Student: This target, a TonB-dependent receptor domain-containing protein from Campylobacter showae, ends in a tyrosine that the starting minibinder touches with both backbone and side chains.

The target is: MSFFSRQNVFDKLILSQSYAYVNATIKKGDNAGKEVPYVSKHKFIFGADYEIVSDLHLFADYKFYSKKKDLNYDDISSRSIVDVGVSYKFKNGFGITGGVKNLFNKKYYDYQGKNSQTGIYEYSPANERNYYVEFKYTY

The starting binder is: GELLLLPLPIEVDIDDKVVAKIKSIEVDGSKIRITVTKADGTKVIIEIDDSYREKYPTISFRVFFGSNAYEDEEDLEFRFARERARDERERERN

The predicted pose of the binder on its target:
Amino acid sequence: MSFFSRQNVFDKLILSQSYAYVNATIKKGDNAGKEVPYVSKHKFIFGADYEIVSDLHLFADYKFYSKKKDLNYDDISSRSIVDVGVSYKFKNGFGITGGVKNLFNKKYYDYQGKNSQTGIYEYSPANERNYYVEFKYTY
Amino acid sequence: GELLLLPLPIEVDIDDKVVAKIKSIEVDGSKIRITVTKADGTKVIIEIDDSYREKYPTISFRVFFGSNAYEDEEDLEFRFARERARDERERERN
């Protein structure tokens, strides 16, 4: 179940909110009837998008994830994450965004994949602050 | 066709689809073939031809400078909705 809401505030500001609820349970096996591990039941996102000048936007998102269970049904704590970015749109259909995810470098465990000793780049249990550039094209 | 290889992990956004790291982008005439690796290590090949572009009118991709680039479906949907809101507001002004 999910809900999304958006407000255009003064000509240059968009506020957005979303809420998602997931009640996932295991259907078969020794853990039938228990919640699926690594799934947060509640997720809330609040976003703000400000048009600094034409075609140039600054945005920030606050994201909340409720606690979840690991494979032993122990709690993985709730967390709050802030992302920020800047977007520019060219009139020829190209766009570019640069951004920072997890601005405050909040430590958390998202999920644990299979443990593989194959290298340093196996899927990490923590998402640290990272940076990105996005290129967009509209055909 | 011509083959474009991107050595860096790149997230691909194709209109409301959840994306993963890009391993290669290959162009063959009007077709674009994107090989991606999902977070669980599964490889997925996305082919963009005329029928695909009609259904998904935009394409985007991200270059991440870090080890944890995954976005879940809710994050992607929220971002796409915000971008759509920008476009709708601009159309209403013009």
């Amino acid at each position: 179940m999910s809900f999304f809401s958006r407000q255009n505030v003064f000509d240059k500001l968009i506020l957005s909110q979303s809420y998602a609820y997931v009640n996932a349970t295991i259907k078969k096996g020794d853990n039938a009837g228990k919640e699926v591990p690594y799934v947060s039941k509640h997720k809330f996102i609040f976003g703000a998008d400000y048009e600094i000048v034409s075609d140039l936007h600054l945005f920030a998102d606050y994201k909340f994830y409720s606690k979840k269970k690991d494979l032993n049904y122990d709690d993985i704590s709730s967390r709050s994450i802030v992302d920020v970015g800047v977007s520019y749109k060219f009139k020829n259909g190209f766009g570019i965004t640069g951004g920072v995810k997890n601005l405050f470098n909040k430590k958390y465990y998202d999920y644990q994949g299979k443990n593989s000793q194959t290298g340093i780049y196996e899927y990490s249990p923590a998402n640290e602050r990272n940076y990105y550039v996005e290129f967009k094209y509209t055909y | 066709g011509e083959l474009l290889l991107l050595p860096l992990p790149i997230e691909v956004d194709i209109d409301d689809k959840v994306v993963a790291k890009i391993k290669s982008i290959e162009v063959d005439g009007s077709k674009i073939r994107i090989t991606v690796t999902k977070a669980d290590g599964t490889k997925v090949i996305i082919e963009i031809d005329d029928s695909y572009r009609e259904k998904y009118p935009t394409i985007s991709f991200r270059v991440f400078f870090g080890s944890n680039a995954y976005e879940d479906e809710e994050d992607l949907e929220f971002r796409f909705a915000r971008e759509r809101a920008r476009d709708e507001r601009e159309r209403e002004r013009n």

How do they fit together?

Tutor: All structures and binding outcomes here are computed by a model, with nothing measured experimentally. A binder strand pairs with the target's last strand, from Tyr131 to Tyr139, while a long binder helix lies across the target's sheet. Every edit is in the binder and is compared with the current lead, initially the starting design.

Student: What happens with isoleucine in place of Tyr56 and tyrosine in place of Phe78?

Tutor: That candidate ranks worse. Tyr56 only grazes the target's Tyr139, but Phe78 rests on a broad target patch including Ser16, Ser18, Ile45 and Gly47. An added hydroxyl may fit poorly there, though the candidate's placement is too uncertain to tell.

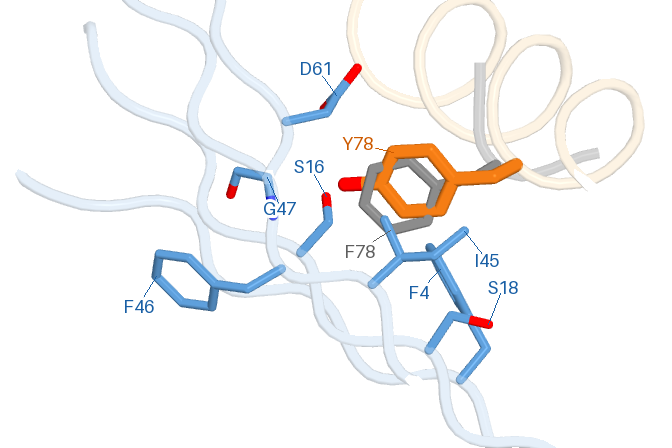
Tyrosine in place of Phe78 near the target's Ser16, Ile45 and Gly47, with the old side chain gray, the new orange and target residues blue. In every panel, a dashed line is a polar contact in that particular model; only those that persist from model to model count as bonds in the text.

Student: And phenylalanine in place of Ser60, with glutamate in place of Arg62?

Tutor: The pair is predicted to be harmful, and yields no reliable complex. Ser60 hydrogen-bonds to the target's Glu134, and Arg62 forms a salt bridge with it. Glutamate could turn that attraction into repulsion.

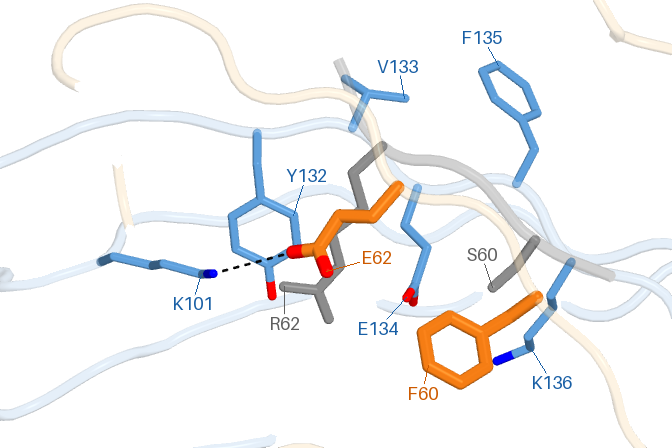
Phenylalanine in place of Ser60 and glutamate in place of Arg62, near the target's Glu134 and Lys136.

Student: What about aspartate in place of Ser60 and methionine in place of Tyr70?

Tutor: They are predicted to be harmless. Asp60 loses the hydrogen bond and brings a like charge near the target's Glu134, yet still packs against its Lys136. Neither residue at position 70 makes lasting contact. The current lead stays.

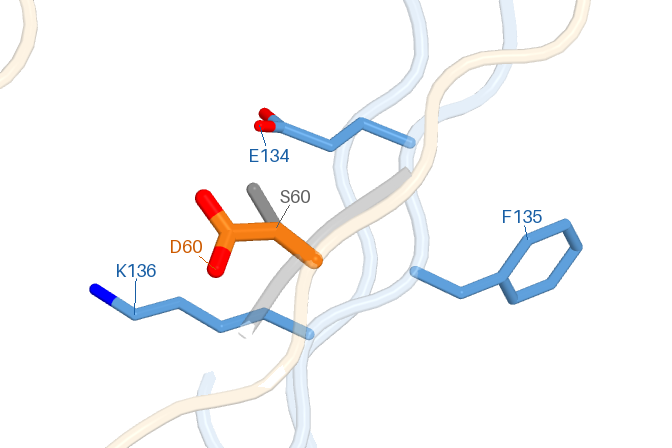
Aspartate in place of Ser60, beside the target's Glu134 and Lys136.

Student: Suppose we put isoleucine in place of Ala81 and glutamine in place of Arg93.

Tutor: This is predicted to destabilize the complex. Ala81 sits against the target's Phe4, and Arg93 bridges to its Asp11 and Glu51. Crowding or lost charge could be responsible, but there is no dependable structure to inspect.

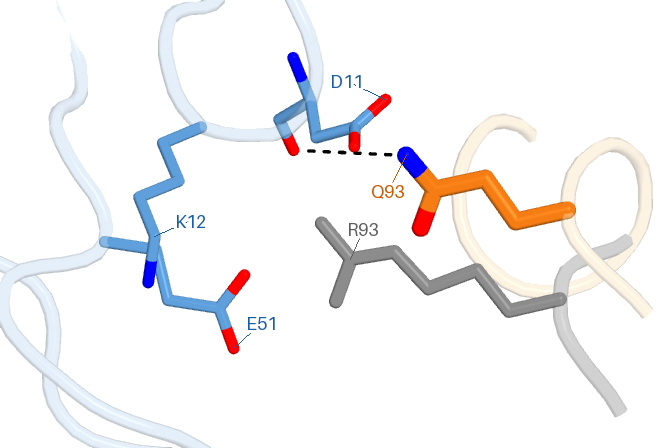
Glutamine in place of Arg93, near the target's Asp11 and Glu51.

Student: How about glutamine in place of Arg53 and tyrosine in place of Glu71?

Tutor: The candidate is predicted to bind worse, with its position unresolved. Arg53, in the binder's first helix, leans on the target's Tyr139, and the loop residue Glu71 pairs with its Lys101. Either loss might matter.

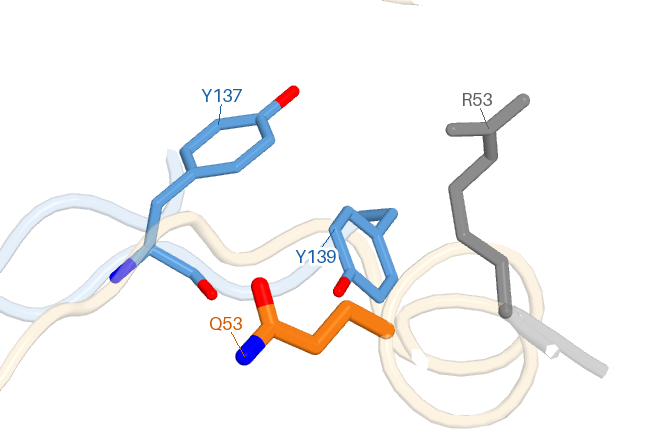
Glutamine in place of Arg53 near the target's Tyr139, with the variant laid onto the earlier pose.

Student: And alanine in place of Ser60, with lysine in place of Glu71?

Tutor: It ranks about the same, leaving the current lead in place. Ala60 still packs against the target's Glu134 and Lys136 without a hydrogen bond, and Lys71 gives up the bridge to the target's Lys101. Both polar links look dispensable.

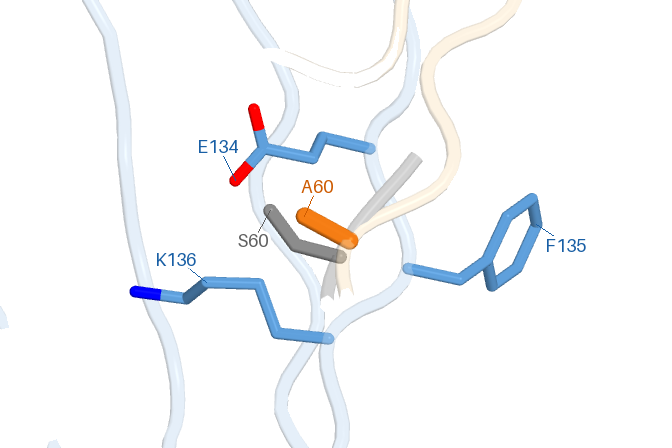
Alanine in place of Ser60, beside the target's Glu134 and Lys136.

Student: What does proline in place of Ile59 do, alongside aspartate in place of Glu83?

Tutor: The result is computed to be neutral, and neither edit is kept. Proline lacks an amide hydrogen, and backbone bonds to the target's Tyr137 and Tyr139 disappear, so this end of the pairing seems forgiving. Asp83 preserves the bridge to the target's Lys136.

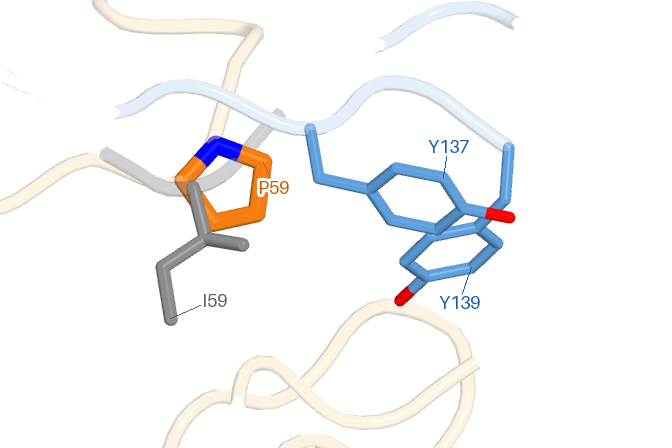
Proline in place of Ile59, near the target's Tyr137 and Tyr139.

Student: Consider asparagine in place of Phe61 and tyrosine in place of Phe78.

Tutor: That combination is computed to be unfavorable, with no trustworthy arrangement. Phe61 shares a backbone hydrogen bond with the target's Phe135, and asparagine is less suited to strands. The hydroxyl at position 78 is also a suspect.

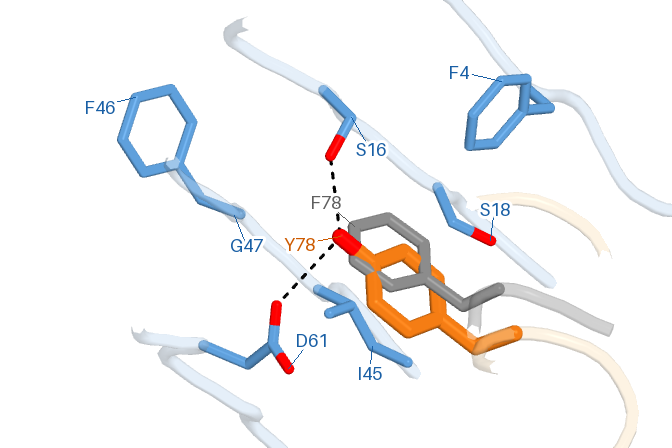
Tyrosine in place of Phe78, near the target's Ser18, Ile45 and Gly47.

Student: What of asparagine in place of Thr58 and alanine in place of Val63?

Tutor: They are predicted to be helpful, and this becomes the current lead. Their own contacts don't explain it: Asn58 still touches the target's Lys136 and Thr138, and Ala63 keeps the backbone bond to its Val133. Elsewhere, the binder's Asp16 gains a bridge to the target's Lys136, and the loop after the strand adds packing.

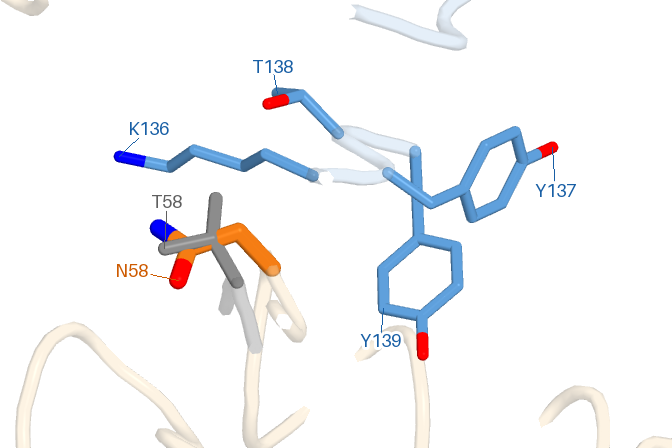
Asparagine in place of Thr58, beside the target's Lys136 and Thr138.

Student: From there, asparagine in place of Arg62 and alanine in place of Glu83?

Tutor: This ranks far worse, and the model cannot place it reliably. The edits remove the charges that pair with the target's Glu134 and Lys136, respectively, which plausibly loosens both strand and helix.

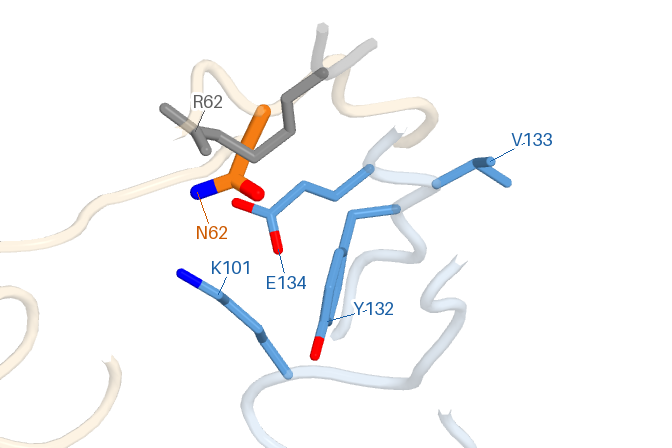
Asparagine in place of Arg62, near the target's Tyr132 and Glu134.

Student: And valine in place of Ala63, with serine in place of Gly66?

Tutor: The ranking hardly moves, so the current lead stands. The strand slides, however: Val63 pairs with the target's Phe135 instead of Val133, and Ser66 bonds to the backbone of the target's Tyr131. Backbone pairing can apparently accommodate either alignment.

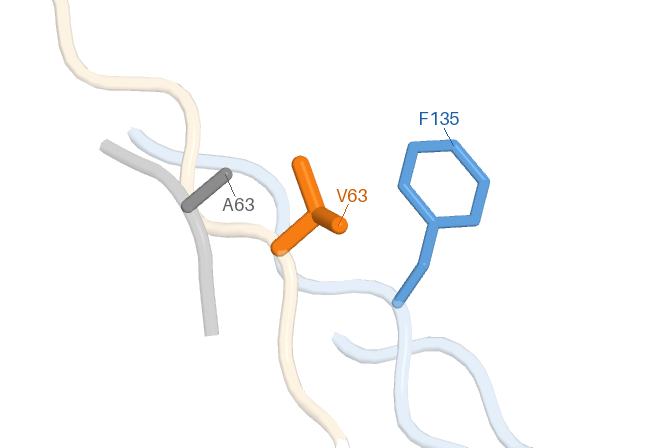
Valine in place of Ala63 beside the target's Phe135, with the old binder laid onto the new pose.

Student: What follows from arginine in place of Phe61 and lysine in place of Arg86?

Tutor: They are predicted to be very harmful, leaving the binding arrangement unclear. A hydrophobic residue in the pairing strand becomes charged. Lysine keeps the charge of Arg86, but may not reproduce its links to the target's Asp49, His57 and Ser87.

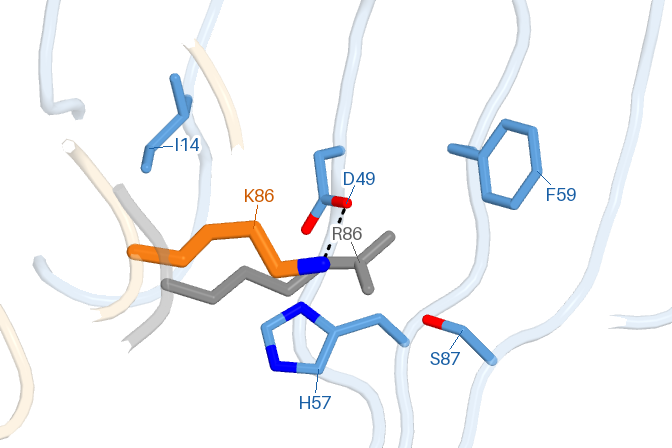
Lysine in place of Arg86, near the target's Asp49, His57 and Ser87.

Student: How about histidine in place of Ser67 and threonine in place of Arg79?

Tutor: That candidate is predicted to bind worse. Position 67 only brushes the target either way. Arg79 reaches from the helix to pack on the target's Phe59 and Tyr132 and bridge to its Glu134. Short, neutral threonine keeps none of this, making it the likelier cause.

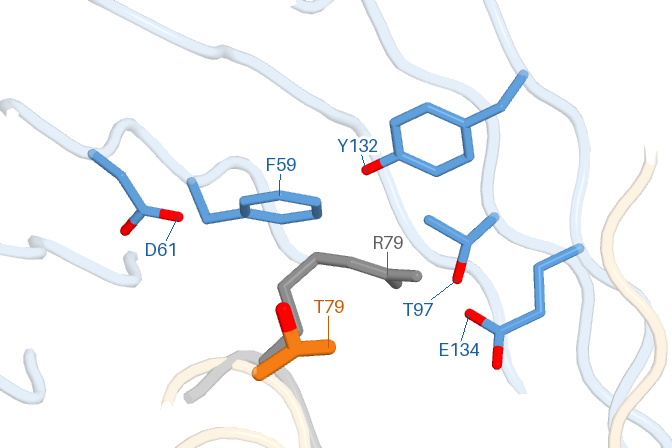
Threonine in place of Arg79, near the target's Phe59, Tyr132 and Glu134.

Student: And serine in place of Asp13, with glutamine in place of Glu88?

Tutor: These are predicted to be harmless, and are not carried forward. Ser13 removes a like charge near the target's Glu134, while Gln88 loses the bridge to its Arg6. The effects may cancel, or both may be small.

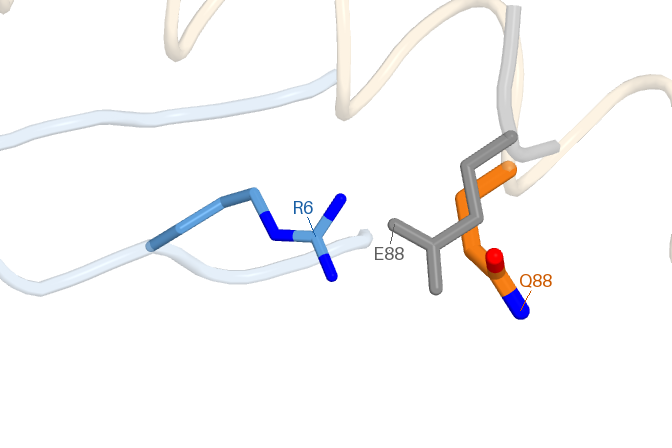
Glutamine in place of Glu88, beside the target's Arg6.

Student: What about glycine in place of Arg53 and tyrosine in place of Phe78?

Tutor: The pair is predicted to destabilize the complex greatly, and no clear structure emerges. Glycine has no side chain to lay against the target's Tyr139 and may weaken its helix. Tyr78 again appears in a poorer candidate, though never alone.

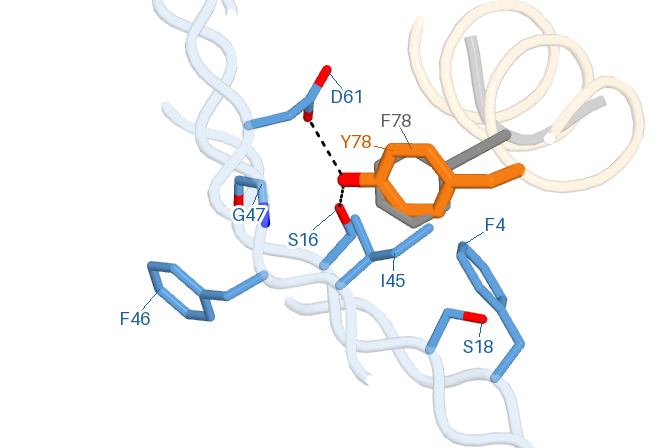
Tyrosine in place of Phe78, near the target's Ser16, Ile45 and Gly47.

Student: Suppose we use tyrosine in place of Phe61 and proline in place of Arg62.

Tutor: This is computed to be highly unfavorable, and its placement is doubtful. Proline removes the charge facing the target's Glu134 and may distort the middle of the pairing strand. The effect of the hydroxyl at position 61 cannot be separated out.

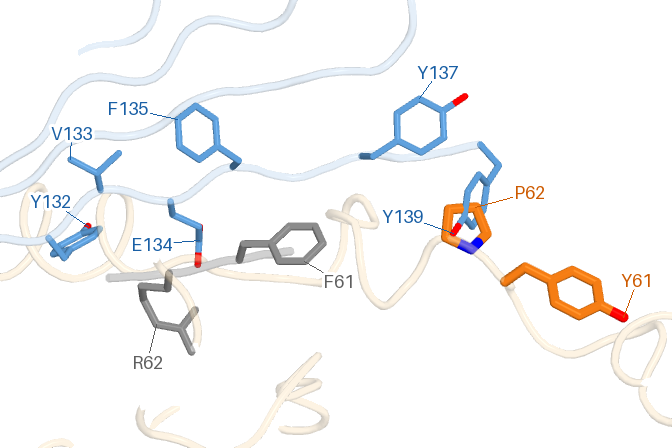
Tyrosine in place of Phe61 and proline in place of Arg62 near the target's Glu134 and Phe135, with the variant laid onto the earlier pose.

Student: And histidine in place of Phe78, with methionine in place of Arg82?

Tutor: It ranks worse. His78 hydrogen-bonds to the target's Ser16, but retains packing only with its Ile45. Met82 finds new neighbors, including the target's Ile14, while losing arginine's bridges to its Asp49 and Asp61. The new contacts seem a poor exchange.

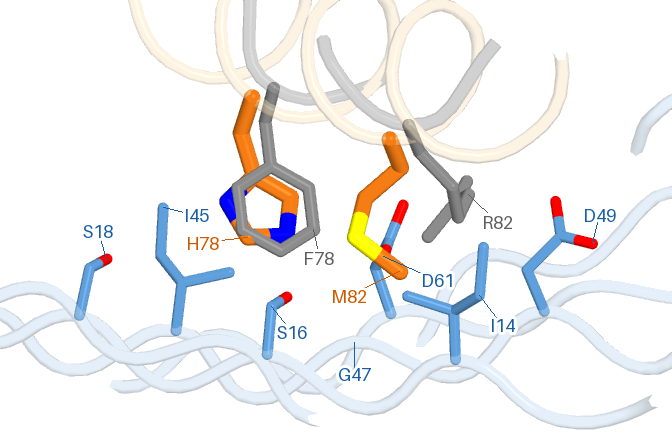
Histidine in place of Phe78 and methionine in place of Arg82, near the target's Ser16, Ile45, Asp49 and Asp61.

Student: What happens with proline in place of Ala69 and lysine in place of Glu90?

Tutor: This candidate is predicted to bind far better and becomes the current lead. Lys90 turns a like-charge encounter with the target's Asp55 into a salt bridge, despite the target's Lys91 nearby. Pro69 packs on the target's Tyr132 and Glu134, whereas alanine touched its Asn130, and may stiffen the loop. The strand also slides, pairing the binder's Ile59 with the target's Tyr139. Neither edit can take sole credit.

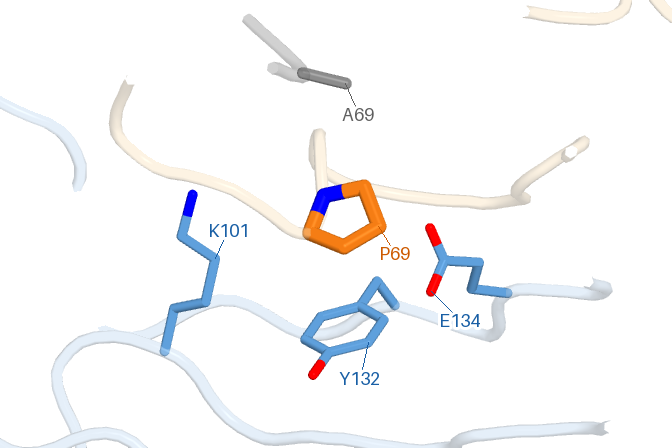
Proline in place of Ala69 near the target's Tyr132 and Glu134, with the old binder laid onto the new pose.

Student: And asparagine in place of Arg62, with glutamine in place of Lys90?

Tutor: That ranks far worse. Asn62 keeps its packing, but offers the target's Glu134 a hydrogen bond instead of a salt bridge. Gln90 loses the bridge to the target's Asp55. Neutral amides appear to be weak substitutes for these charges.

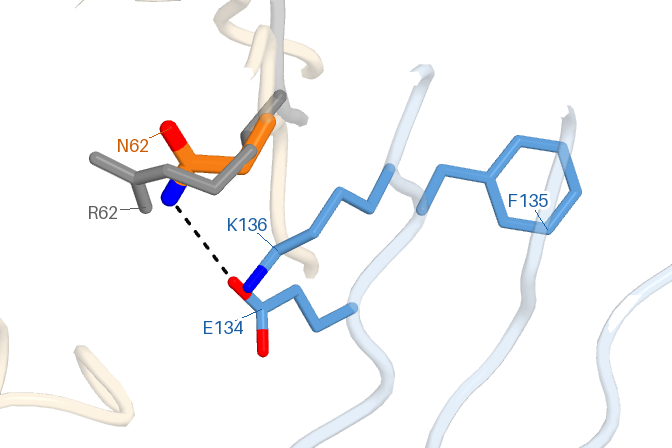
Asparagine in place of Arg62, beside the target's Glu134 and Lys136.

Student: Which design is best overall?

Tutor: The one carrying Asn58, Ala63, Pro69 and Lys90. It ranks far better than the start, and its interface is predicted with confidence.

Its sequence is: GELLLLPLPIEVDIDDKVVAKIKSIEVDGSKIRITVTKADGTKVIIEIDDSYREKYPNISFRAFFGSNPYEDEEDLEFRFARERARDERKRERN

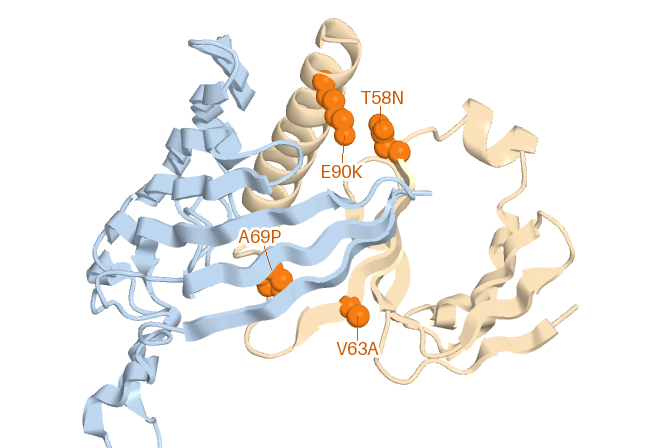
The final complex, with the target pale blue, the binder pale orange and side chains that differ from the start as orange spheres.

Student: So what does this target want from a binder?

Tutor: The predictions favor a strand paired along the target's Tyr131 to Tyr139, with the binder's Ile32, Arg53, Ile59 and Phe61 gathered around that terminal tyrosine. They favor phenylalanine at binder position 78, over the target's Ile45 and Gly47, and proline at 69 together with lysine at 90.

They also favor long, positive side chains facing the target's acids: Arg62 for Glu134, Arg82 and Arg86 for Asp49, Lys90 for Asp55, and Arg89 and Arg93 for Glu51. Binder position 60 tolerates several small residues.

Since the edits come in pairs, individual blame is tentative. Still, the predictions argue against removing the charge at binder position 62, shortening Arg53 or Arg79, and putting more polar residues in place of Phe61 or Phe78.